# Swapping interface residues in a minibinder against a Mycolicibacter DUF3310 protein

Target, a DUF3310 domain-containing protein from Mycolicibacter: MSADMVNHPPHYGSHPSGIECIEITELCSFTLGNAIKYIWRAWDKGNLDEDLDKARWYLRRTAANGCASAPPFKAQQLLITAVTSDGNGRRAGLLSLIRIGRPLAASDLITDMIGNDR

Starting binder, 71 residues: MLSEEELEEIFDEIVENSDNAEEAFENVLEYAKENLSKNQGWILVALFYAEFKDEIDVSDLISRFEDAYDQ

The two are predicted to dock like this:
Amino acid sequence: MSADMVNHPPHYGSHPSGIECIEITELCSFTLGNAIKYIWRAWDKGNLDEDLDKARWYLRRTAANGCASAPPFKAQQLLITAVTSDGNGRRAGLLSLIRIGRPLAASDLITDMIGNDR
Amino acid sequence: MLSEEELEEIFDEIVENSDNAEEAFENVLEYAKENLSKNQGWILVALFYAEFKDEIDVSDLISRFEDAYDQ
Repeated sequence: MSADMVNHPPHYGSHPSGIECIEITELCSFTLGNAIKYIWRAWDKGNLDEDLDKARWYLRRTAANGCASAPPFKAQQLLITAVTSDGNGRRAGLLSLIRIGRPLAASDLITDMIGNDR
Repeated sequence: MLSEEELEEIFDEIVENSDNAEEAFENVLEYAKENLSKNQGWILVALFYAEFKDEIDVSDLISRFEDAYDQ
């Protein structure tokens, strides 16, 4: 197996934009980065409710811990591109709220997503 | 294709030209159905959450959005 397969395994963090999740999350605080990670993968692995629940926890933690609620500018630019090209509207909506610095709104939207027929 | 930033600008204009939150949501739905894919419309619904979640009960908006596209 080539070094590229170890460092960039197939389907790890894949997105229609071609952006890898780590390119965004490595720029973010620990809690916001984890929230993005769980939203990013939630529809890909058959564990949607669990991943959304984890993302919601990290979003609420981000709002509570005094870290900046919005991602840094470079991560925001990557998120604009990812959201614009996302074929999954629910994921795009959540990522858009993260980009604009509204983690509590994103956590509230997740709550209503889990309670509805997704 | 409209960028996420362009969708934000559209959302802000709709809210500015609406008299209240309910009218704003109806205008968001109308715009999305006429001009956007369902996936792009989700971005407007998410922005509506951010703007109005502390002013009105937003818990039924997902169902209303999905029903509008199922017509």

The target's site was mostly helical. Its I80, V83, T84 and R99 faced binder helix 1, the stretch from G87 to D112 met helix 3, and R90 and M113 lay against helix 4. Residues numbered 80 and above are always the target's.

All structures and binding effects here were computed, not measured. Each mutant was built on the best design so far, the parent, and compared with it.

## 1. W42D and V58K

The predicted interaction suffered badly with W42D and V58K. The binder's W42 had rested on target G89 and R90, while V58 only grazed D112. The mutant had no reliable pose, though losing a large ring over exposed glycine backbone is a plausible cause.

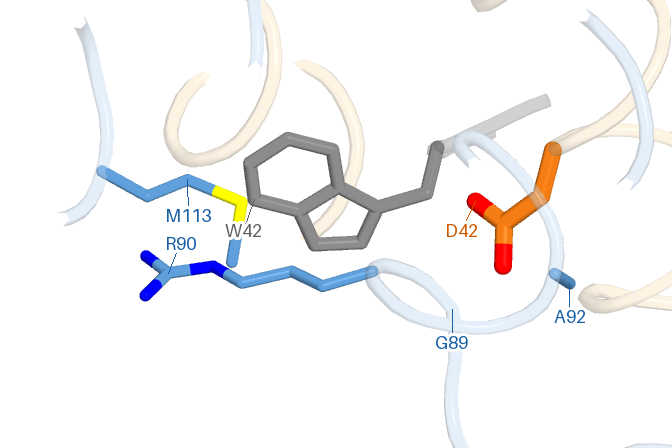
W42D near target G89, R90, A92 and M113, with the old side chain gray, the new one orange and target residues blue. These views use one predicted model apiece and draw its polar contacts as dashes; the discussion ignores those that don't recur across predictions.

## 2. V58F and S59G

With V58F and S59G, modelled binding deteriorated sharply. Both loop positions stayed marginal to the interface, yet the binder's E4 lost contact with target T84 and S96, and E5 left I80. Glycine may have loosened the loop, but the local contacts explain little.

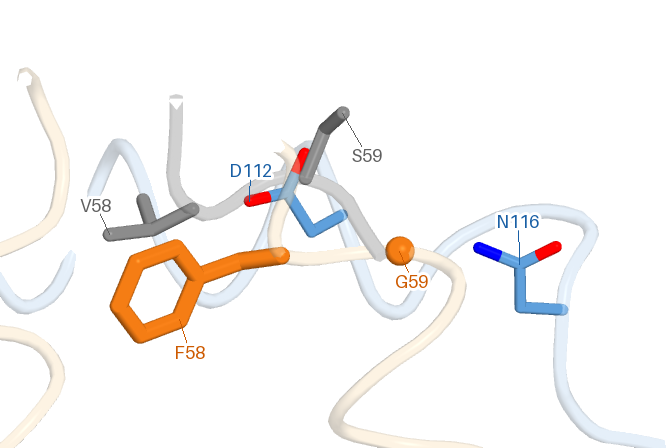
V58F and S59G beside target D112 and N116.

## 3. E4V and I62D

Predicted binding after E4V and I62D was worse than the parent's. Valine reached target I80 but gave up S96 and the R99 salt bridge. Aspartate paired with R90 while abandoning isoleucine's packing against L109, D112 and M113. The new charge pair apparently did not repay those losses.

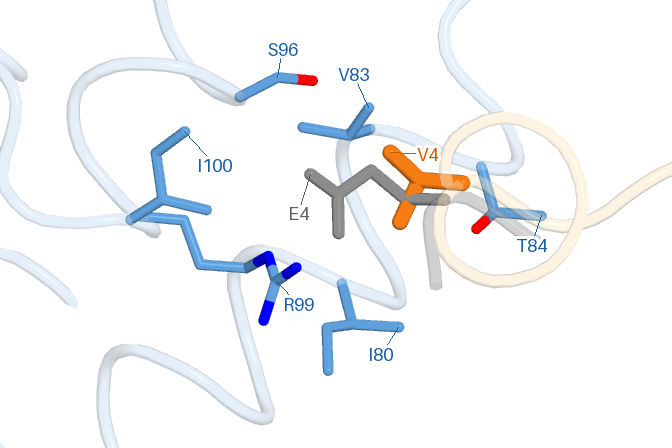
E4V among target I80, V83, T84, S96 and R99.

## 4. E4R and S63K

Introducing E4R and S63K greatly decreased predicted affinity, and no dependable pose emerged. The binder's E4 had paired with target R99, so arginine there may have been repelled. S63 had only brushed N116.

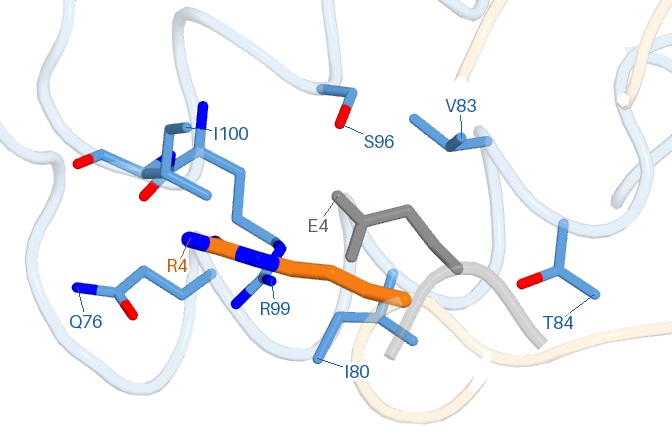
E4R overlaid on the parent's pose, near target V83, S96 and R99.

## 5. E4Q and A50Y

The computed affinity with E4Q and A50Y trailed the parent's by far. Glutamine traded the salt bridge to target R99 for a hydrogen bond. Tyrosine reached R102 and A105, but alanine's backbone hydrogen bond to R102 disappeared, perhaps because the ring needed more room.

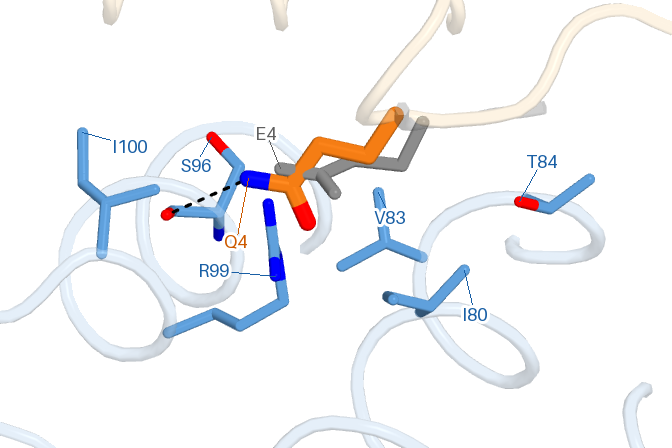
E4Q near target V83, S96 and R99.

## 6. E4L and I62V

Versus the parent, the mutant with E4L and I62V was predicted to bind far more strongly, and it became the new parent. Leucine lay against target I80, V83 and R99, without glutamate's salt bridge or hydrogen bonds. Valine kept D112 but released L109 and M113.

Leucine plausibly suited the greasy I80/V83 patch, with more reach than valine had in mutant 3. Neither swap was tested alone, so the credit stayed shared.

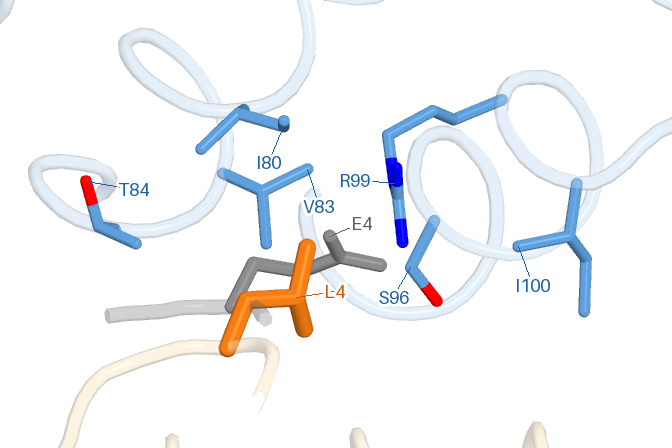
E4L against target I80, V83 and R99.

## 7. A50L and E66Y

The modelled interaction suffered severely with A50L and E66Y, leaving no trustworthy pose. The binder's A50 had nestled against target R102, and E66 had formed a salt bridge with R90. Crowding at the first, lost charge at the second, or both could account for it.

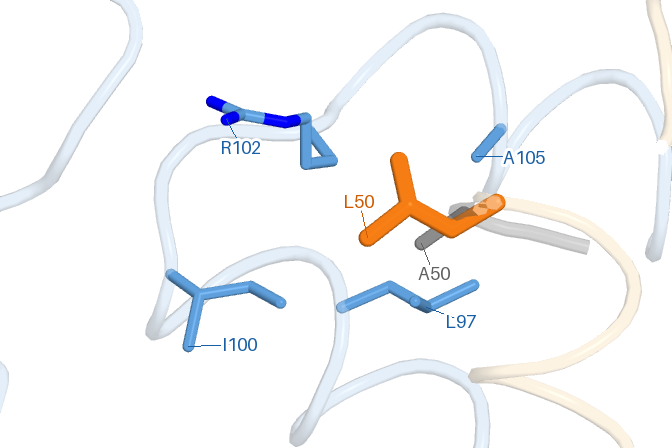
A50L near target L97, I100, R102 and A105.

## 8. S59N and V62F

For S59N and V62F, predicted binding deteriorated. Asparagine made no lasting target contact. Phenylalanine added L109 to valine's D112 contact, but the binder's W42 came away from M113 and A50 from R102. The larger ring may have nudged helix 3 out of position.

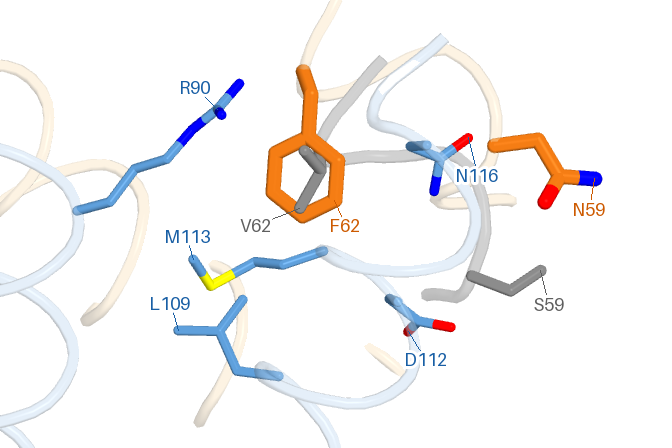
V62F and S59N near target L109, D112, M113 and N116.

## 9. S63D and E66W

Computed binding after S63D and E66W was much worse than the parent's, and the pose was unresolved. Tryptophan could not replace glutamate's charge pairing with target R90. Aspartate, where serine had skimmed N116, may also have sat poorly near the acidic D112 and D117.

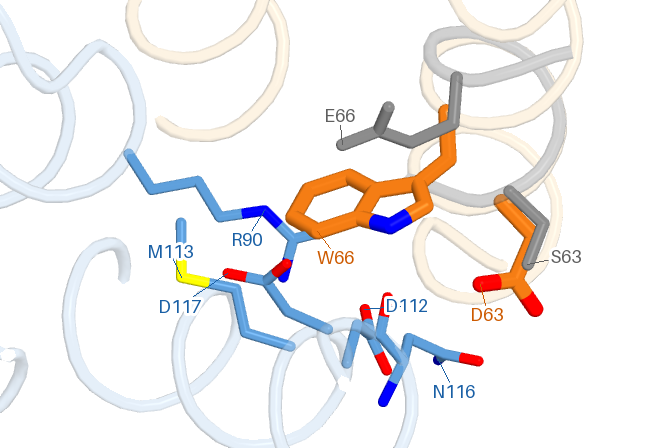
E66W and S63D overlaid on the parent's pose, near target R90, D112, N116 and D117.

## 10. Y49A and E66Q

Introducing Y49A and E66Q cut predicted affinity steeply. The binder's Y49 had covered target D108, L109 and D112 and hydrogen-bonded to D112, whereas alanine hardly reached L109. Glutamine still touched R90, but without a salt bridge. Either loss could have been costly.

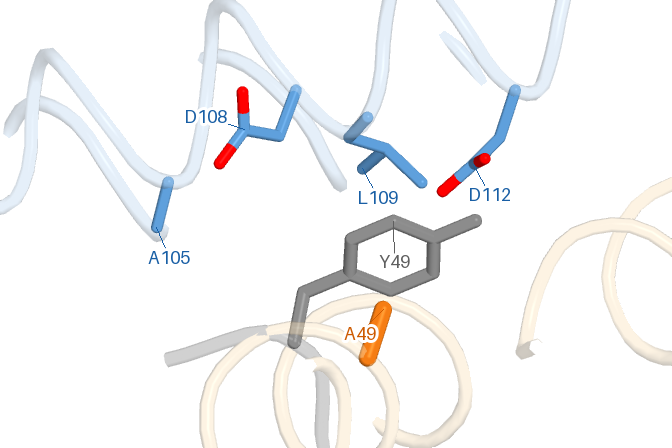
Y49A facing target D108, L109 and D112.

## 11. N39D and K53R

The predicted affinity with N39D and K53R roughly equalled the parent's, so neither was kept. Aspartate held the hydrogen bond to the target's G89 backbone but lost asparagine's bond to G87. Arginine preserved the D108 salt bridge and the packing on L104 and A105, behaving much like lysine.

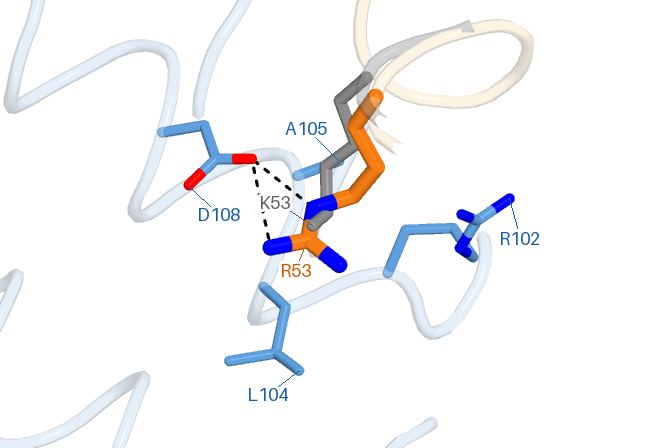
K53R beside target L104, A105 and D108.

## 12. E8W and N39Q

The mutant with E8W and N39Q was predicted to bind about as well as the parent, which stayed. Tryptophan exchanged the salt bridge with target R99 for packing on I100. The longer glutamine moved the hydrogen bonds from the G87 and G89 backbone to that of V83 and D86. These looked like even trades, though opposing effects may have cancelled.

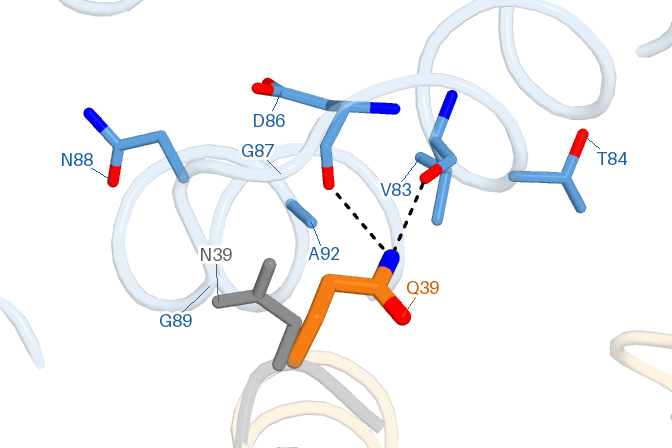
N39Q near target V83, D86, G87 and G89.

## 13. I43F and S59R

The computed interaction suffered heavily with I43F and S59R. Isoleucine had sat on target A92, whereas phenylalanine met S96, and the binder's N39 lost its bond to G87. Arginine, like serine, scarcely touched D112. The ring may have been too bulky for this close approach between helices.

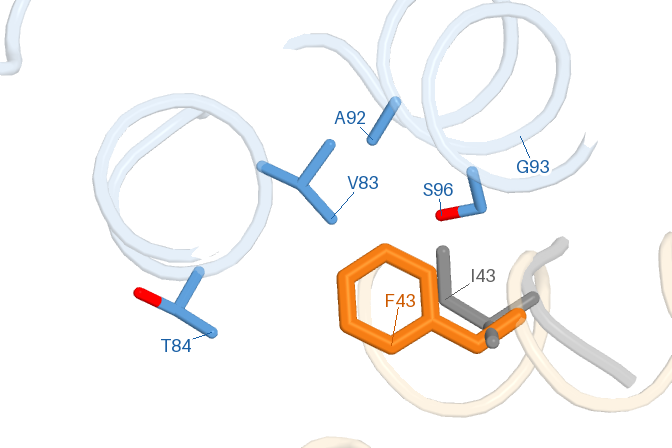
I43F near target A92, G93 and S96.

## 14. Y49F and S63D

With Y49F and S63D, modelled binding deteriorated greatly. Phenylalanine kept target D108 and L109 and added A105, but lost D112 and its hydrogen bond. Aspartate had no stable partner. The missing hydroxyl was a natural suspect, but S63D had also featured in mutant 9's large drop.

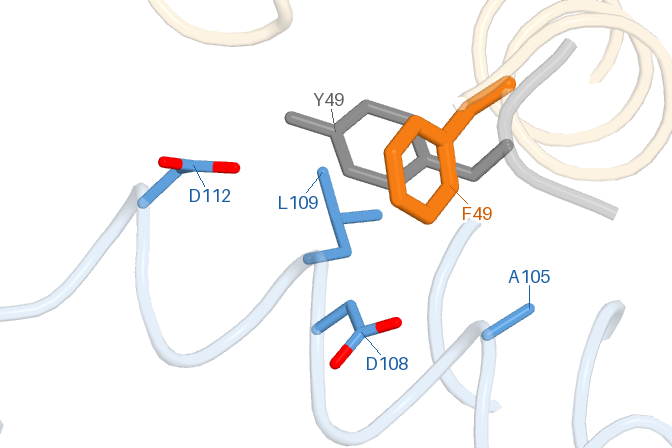
Y49F beside target A105, D108, L109 and D112.

## 15. S3T and N39D

Predicted binding after S3T and N39D was better than the parent's, and both were carried forward. Threonine packed against target T84, where serine had made no steady contact. The binder's L4 gained a backbone hydrogen bond to T84 and contact with S96, while I43 regained V83.

Aspartate again held G89 and released G87. Since mutant 11 had shown no gain with N39D, threonine seemed the likelier contributor, although it was never isolated.

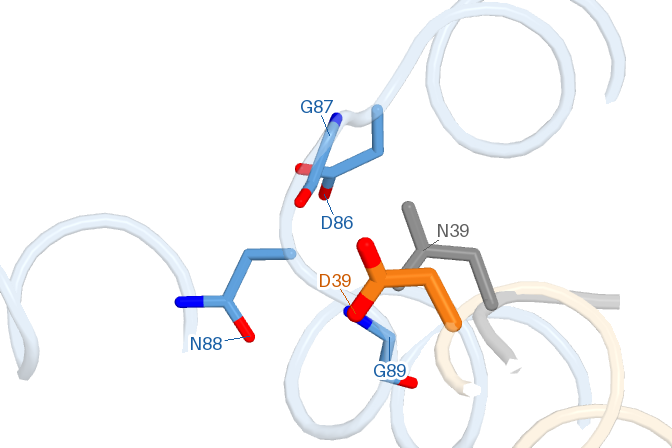
N39D beside the target loop around D86, G87, N88 and G89.

## 16. Y49K and K53R

Introducing Y49K and K53R greatly lowered predicted affinity. Lysine formed a salt bridge with target D112 but lost tyrosine's packing on L109 and D112. Arginine kept lysine 53's contacts, as in mutant 11, which pointed to the lost ring as the more probable cause.

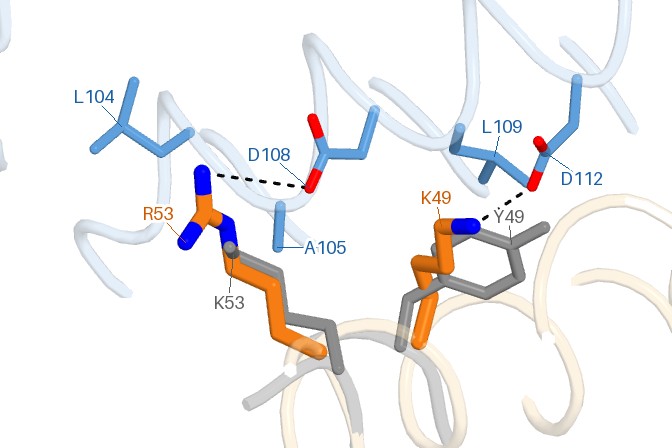
Y49K and K53R near target L104, A105, D108, L109 and D112.

## What this target wants

The best design was mutant 15, carrying S3T, E4L, N39D and I62V. It had a confidently modelled interface and was predicted to bind far better than the start.

Final binder: MLTLEELEEIFDEIVENSDNAEEAFENVLEYAKENLSKDQGWILVALFYAEFKDEIDVSDLVSRFEDAYDQ

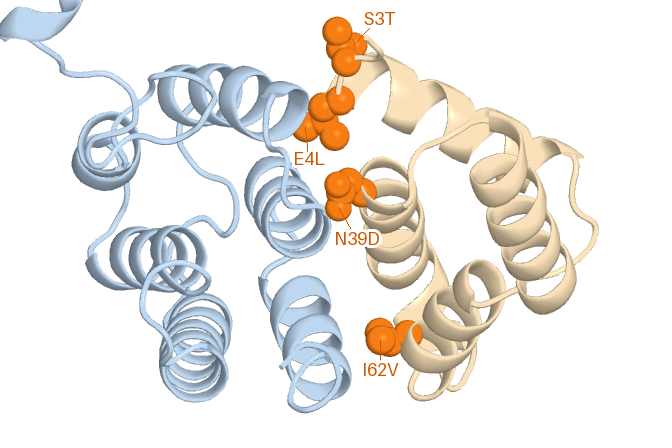
The final complex, with the target pale blue, the binder pale orange and side chains that differ from the start as orange spheres.

Swaps came in pairs, so these preferences are inferences. Near the binder's N-terminus, the predictions favored leucine at 4 against target I80 and V83, and threonine at 3 against T84. Along helix 3, they favored W42 over G89 and R90, I43 against V83 and A92, a small residue at 50 by R102, and Y49, with both ring and hydroxyl, across D108, L109 and D112. On helix 4, they favored compact valine at 62 and glutamate at 66 to pair with R90.

There was latitude at 39, where asparagine, aspartate and glutamine all bonded to target backbone, and at 53, where lysine or arginine paired with D108. The R99 salt bridges appeared negotiable.

The predictions argued against added bulk at 43, 50 and 62, arginine at 4, and replacing W42, Y49 or E66. Every mutant altering the peripheral positions 58, 59 or 63 also fared worse.